# Designing a minibinder for a glycoside hydrolase from Emticicia

Target sequence: MYVSANTRNLIKIARSYTGVPYRIGGNDERGLDCSGLLCNTFKEFGIQLPRVSWQQSEFFPAIDIPNIRTGDLVFFSVNGKIVNHAGIVTEVRGEDEVIFIHASTSKGVIEDNMMTNYWKARFASACRPDFAK

Starting binder: QLPPDIDRLTLSEAFNTLSQIAQRYASKPNSLQAKTYAAASRHIRRMARAGASDEEILAVIKRYLRRIASYPDGEEGEVDEAELEAEARRR

A model of the two together, with the target as the first chain:
């Protein structure tokens, strides 16, 4: 699938944080939380995202699930009420396998399949970065 | 436990293997594995910021994984980050 240079670079930057441990309020290589990963990644593009994940979910134009592609931001509600988790799509392998990078509370920065029952049940929204900002 | 056949890893599998190493040695910060992972993480981040290709990043990850595979499990010691980086850049 065709992927823009900005999207490829976004994913390279996000993946460079792989294995960084989870830390509430974390915003550097010693520890990150979910929205901190997004903030640090987009800082390299001169884009200052809001620090809180629900605000991040509204920063770029929304994308419906069937249209999700590499580079889209994805947001979840772990507790069923407000967006409180976030990640970046790194690969779309098929309808049942959409890989995203995120800061897992138990595993740190990792890539997971968002189409598992766990993540599908918690999915809230997706949006598409615009690097012209 | 040794990682899968390092030479045949895809980029996605290589990053996944790095995350598993980070998790396995999180409680053992003085281990050679933990220290070499930390050096790898910093090096890969600099490469990503400099616009290195996926192929270049993959090659560097594989060299760090081979170095990590050479250590006895959990062995403590010191690493020379500059030496590790120079080694990882060699093809």
């Amino acid at each position: 699938m065709y992927v823009s240079a900005n999207t490829r670079n976004l994913i390279k930057i996000a993946r460079s944080y792989t294995g960084v441990p989870y830390r509430i309020g974390g915003n550097d290589e010693r520890g990150l939380d979910c929205s901190g990963l997004l903030c640090n990644t987009f800082k390299e593009f001169g884009i200052q995202l809001p620090r809180v994940s629900w605000q991040q979910s509204e920063f770029f134009p929304a994308i419906d699930i069937p249209n999700i592609r590499t580079g889209d931001l994805v947001f979840f509600s772990v507790n069923g009420k407000i967006v409180n988790h976030a990640g970046i799509v790194t690969e779309v392998r098929g309808e049942d396998e959409v890989i995203f990078i995120h800061a897992s509370t138990s595993k740190g920065v990792i890539e997971d399949n968002m189409m598992t029952n766990y993540w599908k049940a918690r999915f809230a929204s997706a949006c598409r970065p615009d690097f012209a900002k | 436990q040794l990682p899968p056949d390092i030479d045949r890893l895809t980029l996605s599998e290589a990053f996944n293997t790095l995350s598993q190493i980070a998790q396995r040695y999180a409680s053992k910060p003085n281990s050679l594995q933990a220290k070499t992972y930390a050096a790898a993480s910093r090096h890969i981040r600099r490469m990503a910021r400099a616009g290195a290709s996926d192929e270049e990043i993959l090659a560097v990850i594989k060299r760090y994984l081979r170095r990590i595979a050479s250590y006895p499990d959990g062995e403590e010691g010191e690493v020379d980050e500059a030496e590790l980086e120079a080694e990882a850049r060699r093809r």

Every structure and every shift in binding described here is predicted, not measured.

## 1. R49N

The starting binder is the first incumbent, the design to beat. Its Arg49, in helix 2, rests against target Ile13, hydrogen-bonds to Tyr17 and forms a salt bridge with Glu44. Rate R49N: helps, hurts, or neutral?

Prediction: Hurts, badly. No reliable bound arrangement emerges. Asparagine is short and uncharged, so it probably cannot replace arginine's reach or its pairing with Glu44.

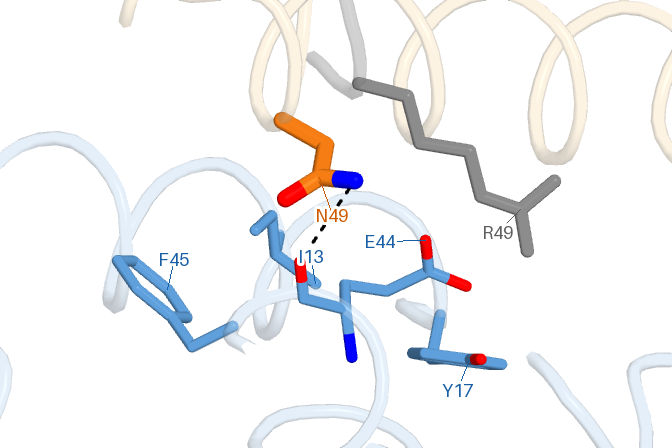
R49N, with the old side chain in gray, the new one in orange, and target Ile13, Tyr17, Glu44 and Phe45 in blue. Only one of the repeated predictions is pictured each time, with dashes for its possible hydrogen bonds; the text follows the consensus of the predictions, so the two can differ.

## 2. D54E

Binder Asp54, in helix 3, only grazes target Lys12. Does D54E weaken binding?

Prediction: Yes, it does. Glutamate keeps the charge and makes fuller contact with Lys12, so the contacts do not explain the loss.

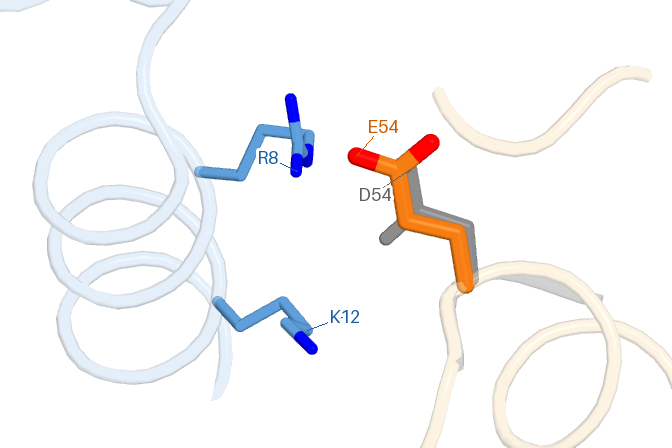
D54E beside target Arg8 and Lys12.

## 3. L11V

Binder Leu11, in helix 1, makes marginal contact with target Arg15. Is binding gained or reduced with L11V?

Prediction: Greatly reduced. Valine brushes Arg15 just as lightly, leaving the cause unclear. Its branching next to the backbone may suit the helix less well.

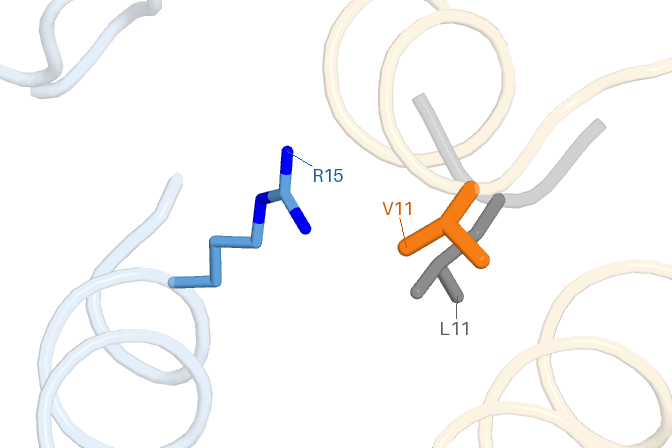
L11V near target Arg15.

## 4. I44A

Binder Ile44, in helix 2, lies against target Ser16. What is the call on I44A: keep, cut, or indifferent?

Prediction: Cut; computed binding worsens sharply. The variant cannot be placed on the target with confidence. Losing this hydrophobic bulk may remove support at Ser16 or within the binder itself.

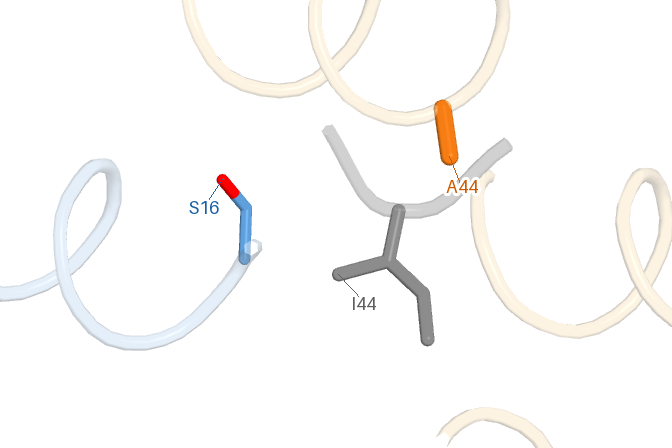
I44A beside target Ser16.

## 5. A48G

Binder Ala48, in helix 2, nestles against target Lys12 and Ile13. Rate A48G: helps, hurts, or neutral?

Prediction: Hurts, by a wide margin. The binder's position becomes uncertain. Glycine lacks alanine's methyl group, which probably leaves a gap at the interface and makes the helix more flexible.

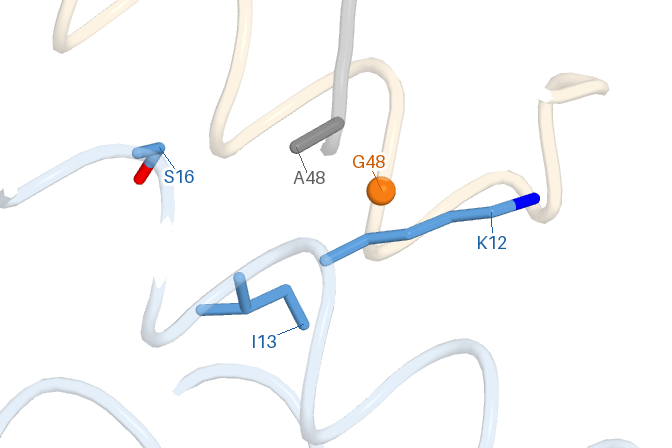
A48G facing target Lys12, Ile13 and Ser16.

## 6. S12V

Binder Ser12, in helix 1, hydrogen-bonds to target Arg93. Does S12V weaken binding?

Prediction: No, it strengthens modelled binding, and this variant becomes the incumbent. Valine gives up the hydrogen bond and settles against target Glu111. Binder Asn16 gains contact with target Ile110 and a hydrogen bond to the Glu111 backbone, while binder Ser19 gains one to the backbone of target Lys107. In helix 2, Ile44 and Arg49 lose their close packing with target Ser16 and Glu44, respectively. A nonpolar side chain here seems to seat helix 1 better, outweighing those losses.

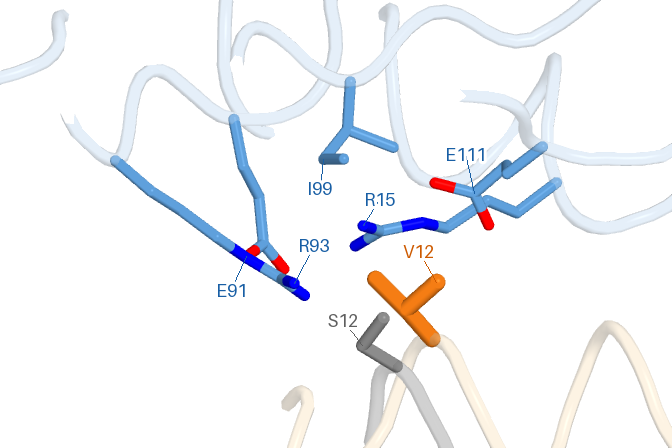
S12V among target Arg15, Glu91, Arg93, Ile99 and Glu111.

## 7. A48V

In the incumbent, now carrying S12V, Ala48 still sits against target Lys12 and Ile13. Is binding gained or reduced with A48V?

Prediction: Reduced, steeply. Valine keeps those neighbors and adds target Ser16, and binder Val12 reaches target Glu91. However, binder Tyr37 loses its hydrogen bond to the target's Val20 backbone, and binder Arg45 parts from target Tyr17. The extra bulk may wedge helix 2 out of position.

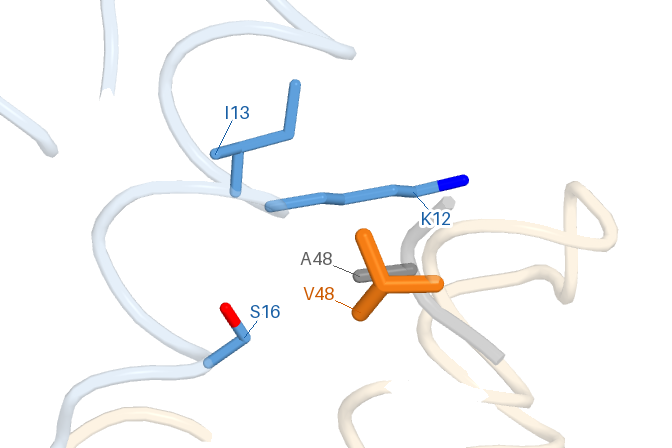
A48V facing target Lys12, Ile13 and Ser16.

## 8. I44A with S12V in place

Binder Ile44 now only skims target Ser16. What is the call on I44A this time: keep, cut, or indifferent?

Prediction: Cut; expected binding worsens, though less severely than before. Alanine skims Ser16 too. With the target contact so similar, isoleucine may matter mainly for the binder's own packing.

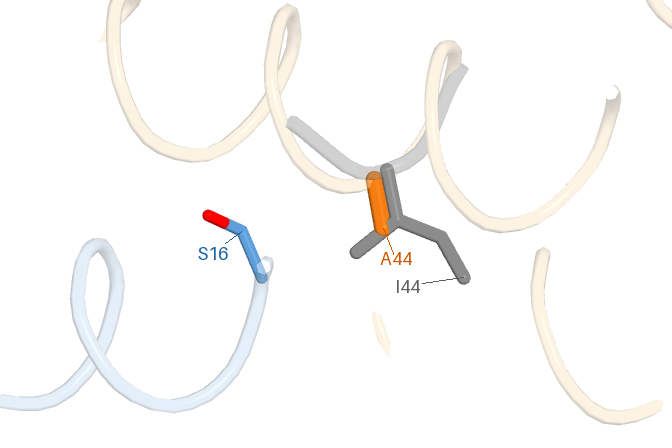
I44A near target Ser16.

## 9. F15L

Binder Phe15, in helix 1, presses against target Arg15 and Thr18. Rate F15L: helps, hurts, or neutral?

Prediction: Hurts. Leucine touches the same residues, so no lost partner accounts for this. A flat aromatic ring may simply cover this surface better than a branched side chain.

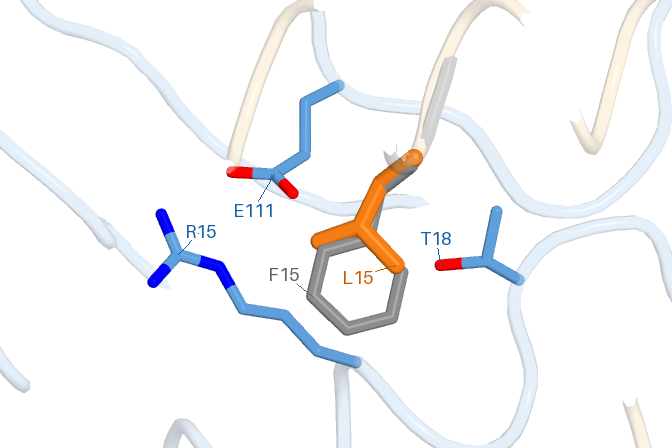
F15L with target Arg15, Thr18 and Glu111.

## 10. S19Y

Binder Ser19, in helix 1, hydrogen-bonds to the target backbone at Lys107 and Val109 and contacts Ile110. Does S19Y weaken binding?

Prediction: Yes, drastically. No convincing complex is found. Tyrosine also has a hydroxyl, but at the end of a large ring that probably cannot fit where serine approaches the backbone so closely.

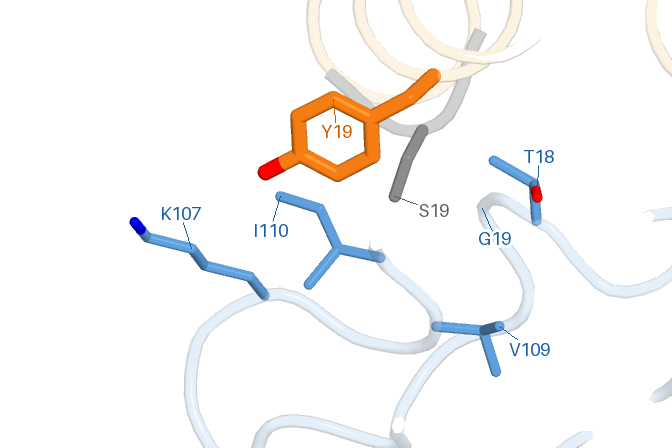
S19Y among target Thr18, Gly19, Lys107, Val109 and Ile110.

## 11. Y37S

Binder Tyr37, in helix 2, lies over target Gly19 and hydrogen-bonds to the loop backbone at Thr18, Gly19 and Val20. Is binding gained or reduced with Y37S?

Prediction: Much reduced. Serine makes no lasting contact with the target, presumably because it is too short to reach the loop. Other contacts shift as well: binder Ser19 trades target Lys107 and Ile110 for the Gly19 backbone, and binder Ala48 loses target Ile13. New contacts from binder Gln20 and Gln23 to target Lys107 and Pro21, respectively, appear not to compensate.

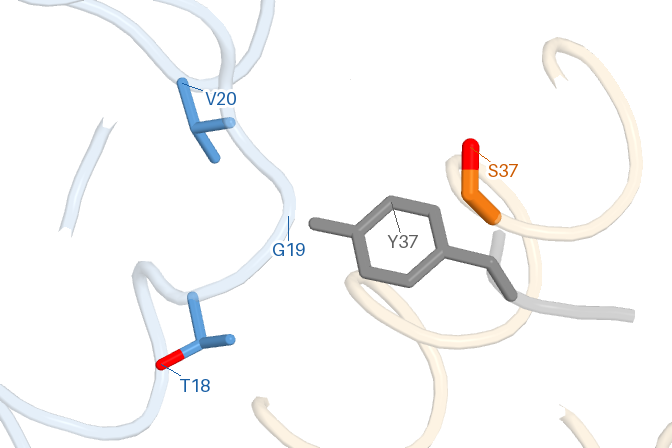
Y37S beside target Thr18, Gly19 and Val20.

## 12. R49M

In the incumbent, Arg49 forms a salt bridge with target Glu44. What is the call on R49M: keep, cut, or indifferent?

Prediction: Cut; modelled binding worsens. Methionine reaches Glu44 but cannot pair with its charge. Binder Val12 picks up target Glu91, while binder Tyr37 loses its hydrogen bond to target Val20. Together with R49N, this suggests that both length and positive charge matter here.

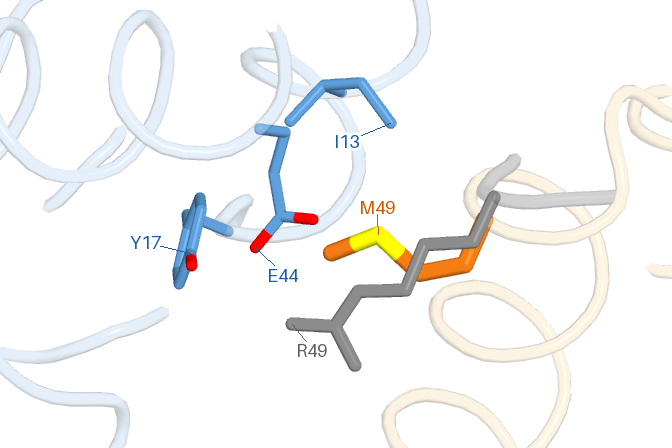
R49M with target Ile13, Tyr17 and Glu44.

## 13. A48N

The methyl group of binder Ala48 tucks against target Lys12 and Ile13. Rate A48N: helps, hurts, or neutral?

Prediction: Hurts, severely. Asparagine touches Lys12 and hydrogen-bonds to its backbone but loses Ile13. Binder Val12 gains target Glu91 and Ile99, yet binder Tyr37 and Arg45 lose the same contacts as with A48V. Given the glycine and valine results, the space appears to be sized for a methyl group.

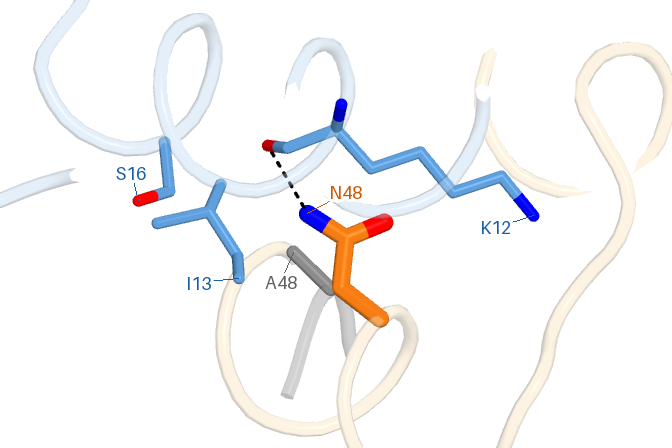
A48N facing target Lys12, Ile13 and Ser16.

## 14. V12A

Binder Val12, in helix 1, leans on target Glu111. Does V12A weaken binding?

Prediction: Yes, greatly. The variant has no dependable placement on the target. Alanine and serine both trail valine, suggesting that this position needs enough nonpolar bulk to fill the space.

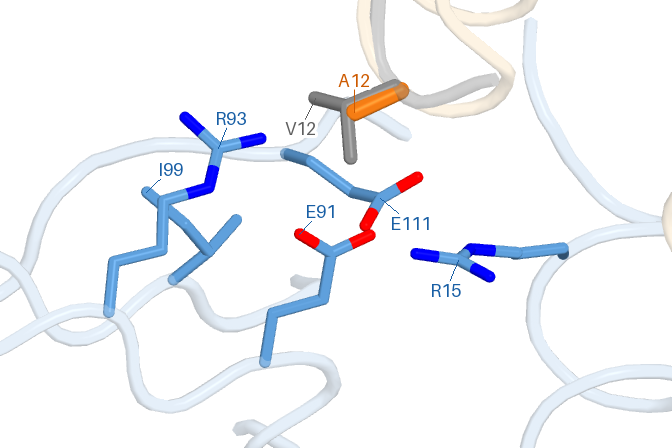
V12A, overlaid on the earlier design's pose, among target Arg15, Glu91, Arg93, Ile99 and Glu111.

## 15. L11D

In the incumbent, Leu11 of helix 1 rests against target Arg15. Is binding gained or reduced with L11D?

Prediction: Gained, and the incumbent becomes L11D/S12V. Aspartate forms a salt bridge with Arg15, though it also lies near the negative charge of target Glu91. Binder Val12 adds contacts with target Glu91 and Ile99, and binder Arg49 hydrogen-bonds to target Tyr17. The charge pairing, which neither leucine nor valine can offer, probably outweighs the repulsion.

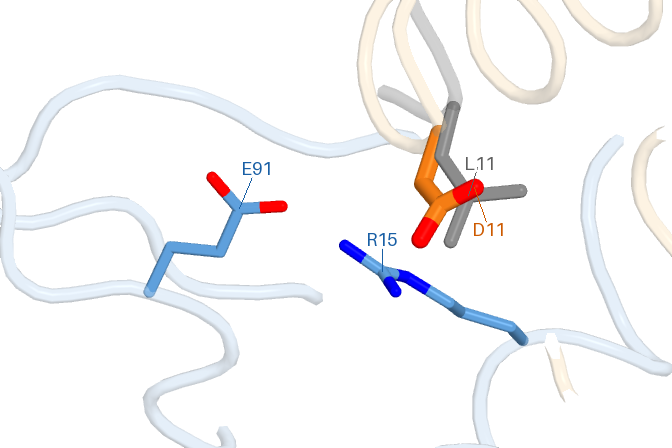
L11D near target Arg15 and Glu91.

## 16. N16K

Binder Asn16, in helix 1, contacts target Ile110 and Glu111 and hydrogen-bonds to the Glu111 backbone. What is the call on N16K: keep, cut, or indifferent?

Prediction: Cut; computed binding is far worse, with no trustworthy bound structure. Although lysine might seem a match for a nearby glutamate, it probably cannot reproduce the short amide's fit against the backbone of this strand.

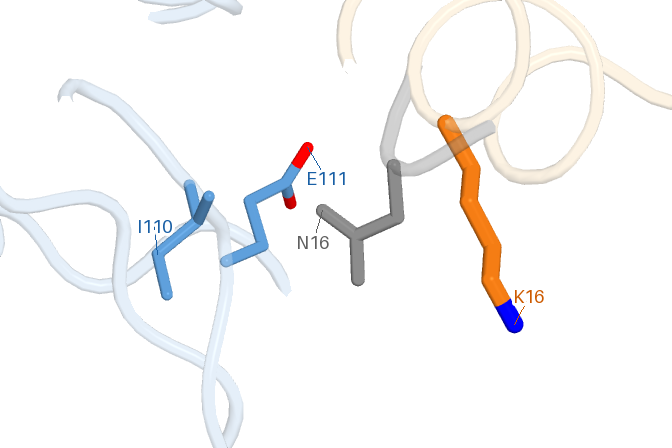
N16K beside target Ile110 and Glu111.

## 17. R45K

Binder Arg45, in helix 2, lies along target Ser16 and Tyr17 and hydrogen-bonds to the Ser16 backbone. Rate R45K: helps, hurts, or neutral?

Prediction: Hurts. Lysine touches and hydrogen-bonds to Ser16 and adds a salt bridge with target Glu29. But it loses contact with Tyr17, and binder Arg49 loses its hydrogen bond to that same residue. Arginine's broad, flat tip may be worth more around Tyr17 than the new charge pair.

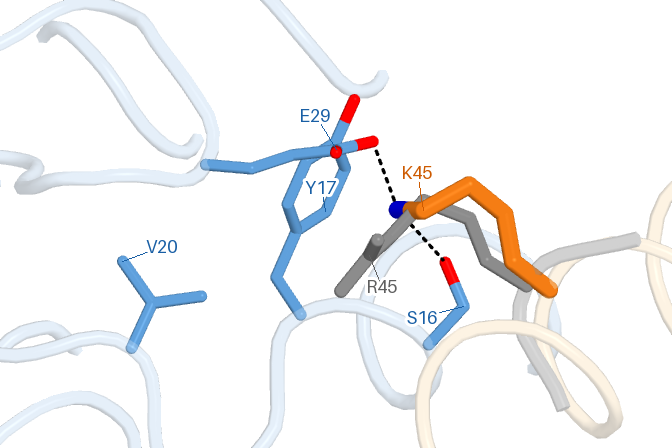
R45K with target Ser16, Tyr17, Val20 and Glu29.

## What this target wants from a binder

The best design is L11D/S12V, which is predicted to bind far better than the starting binder.

Final sequence: QLPPDIDRLTDVEAFNTLSQIAQRYASKPNSLQAKTYAAASRHIRRMARAGASDEEILAVIKRYLRRIASYPDGEEGEVDEAELEAEARRR

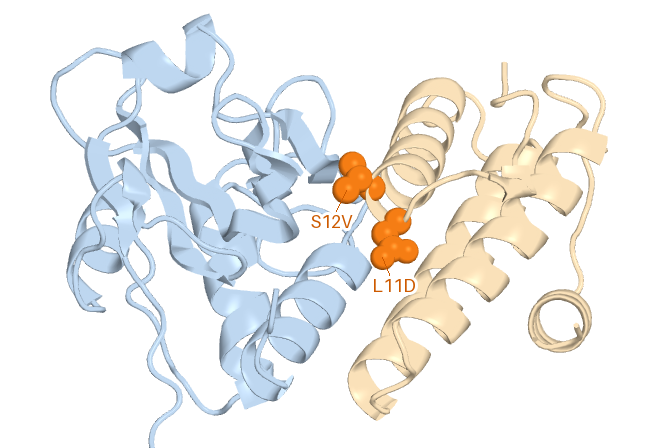
The whole final complex, with the target in pale blue, the binder in pale orange and the L11D/S12V side chains as orange spheres.

On binder helix 1, the predictions favor aspartate at position 11 to pair with target Arg15, and valine's nonpolar bulk at 12 against target Glu91, Ile99 and Glu111. They prefer an aromatic ring at 15 over target Arg15 and Thr18. Compact polar side chains, Asn16 and Ser19, suit the target backbone at Lys107, Val109 and Glu111.

On binder helix 2, they favor Tyr37 for its reach to the target loop around Gly19, a substantial hydrophobic residue at 44, and alanine at 48 against target Lys12 and Ile13. Arginine is preferred at 45, beside target Ser16 and Tyr17, and at 49, where it pairs with target Glu44. On helix 3, Asp54 is favored over glutamate and forms a salt bridge with target Lys12 in the final design.

The predictions argue against enlarging binder positions 16, 19 and 48, shrinking 12, 37, 44 and 48, or removing the charge at 49. An added contact is no guarantee of better predicted binding, especially when neighboring contacts are lost along the way.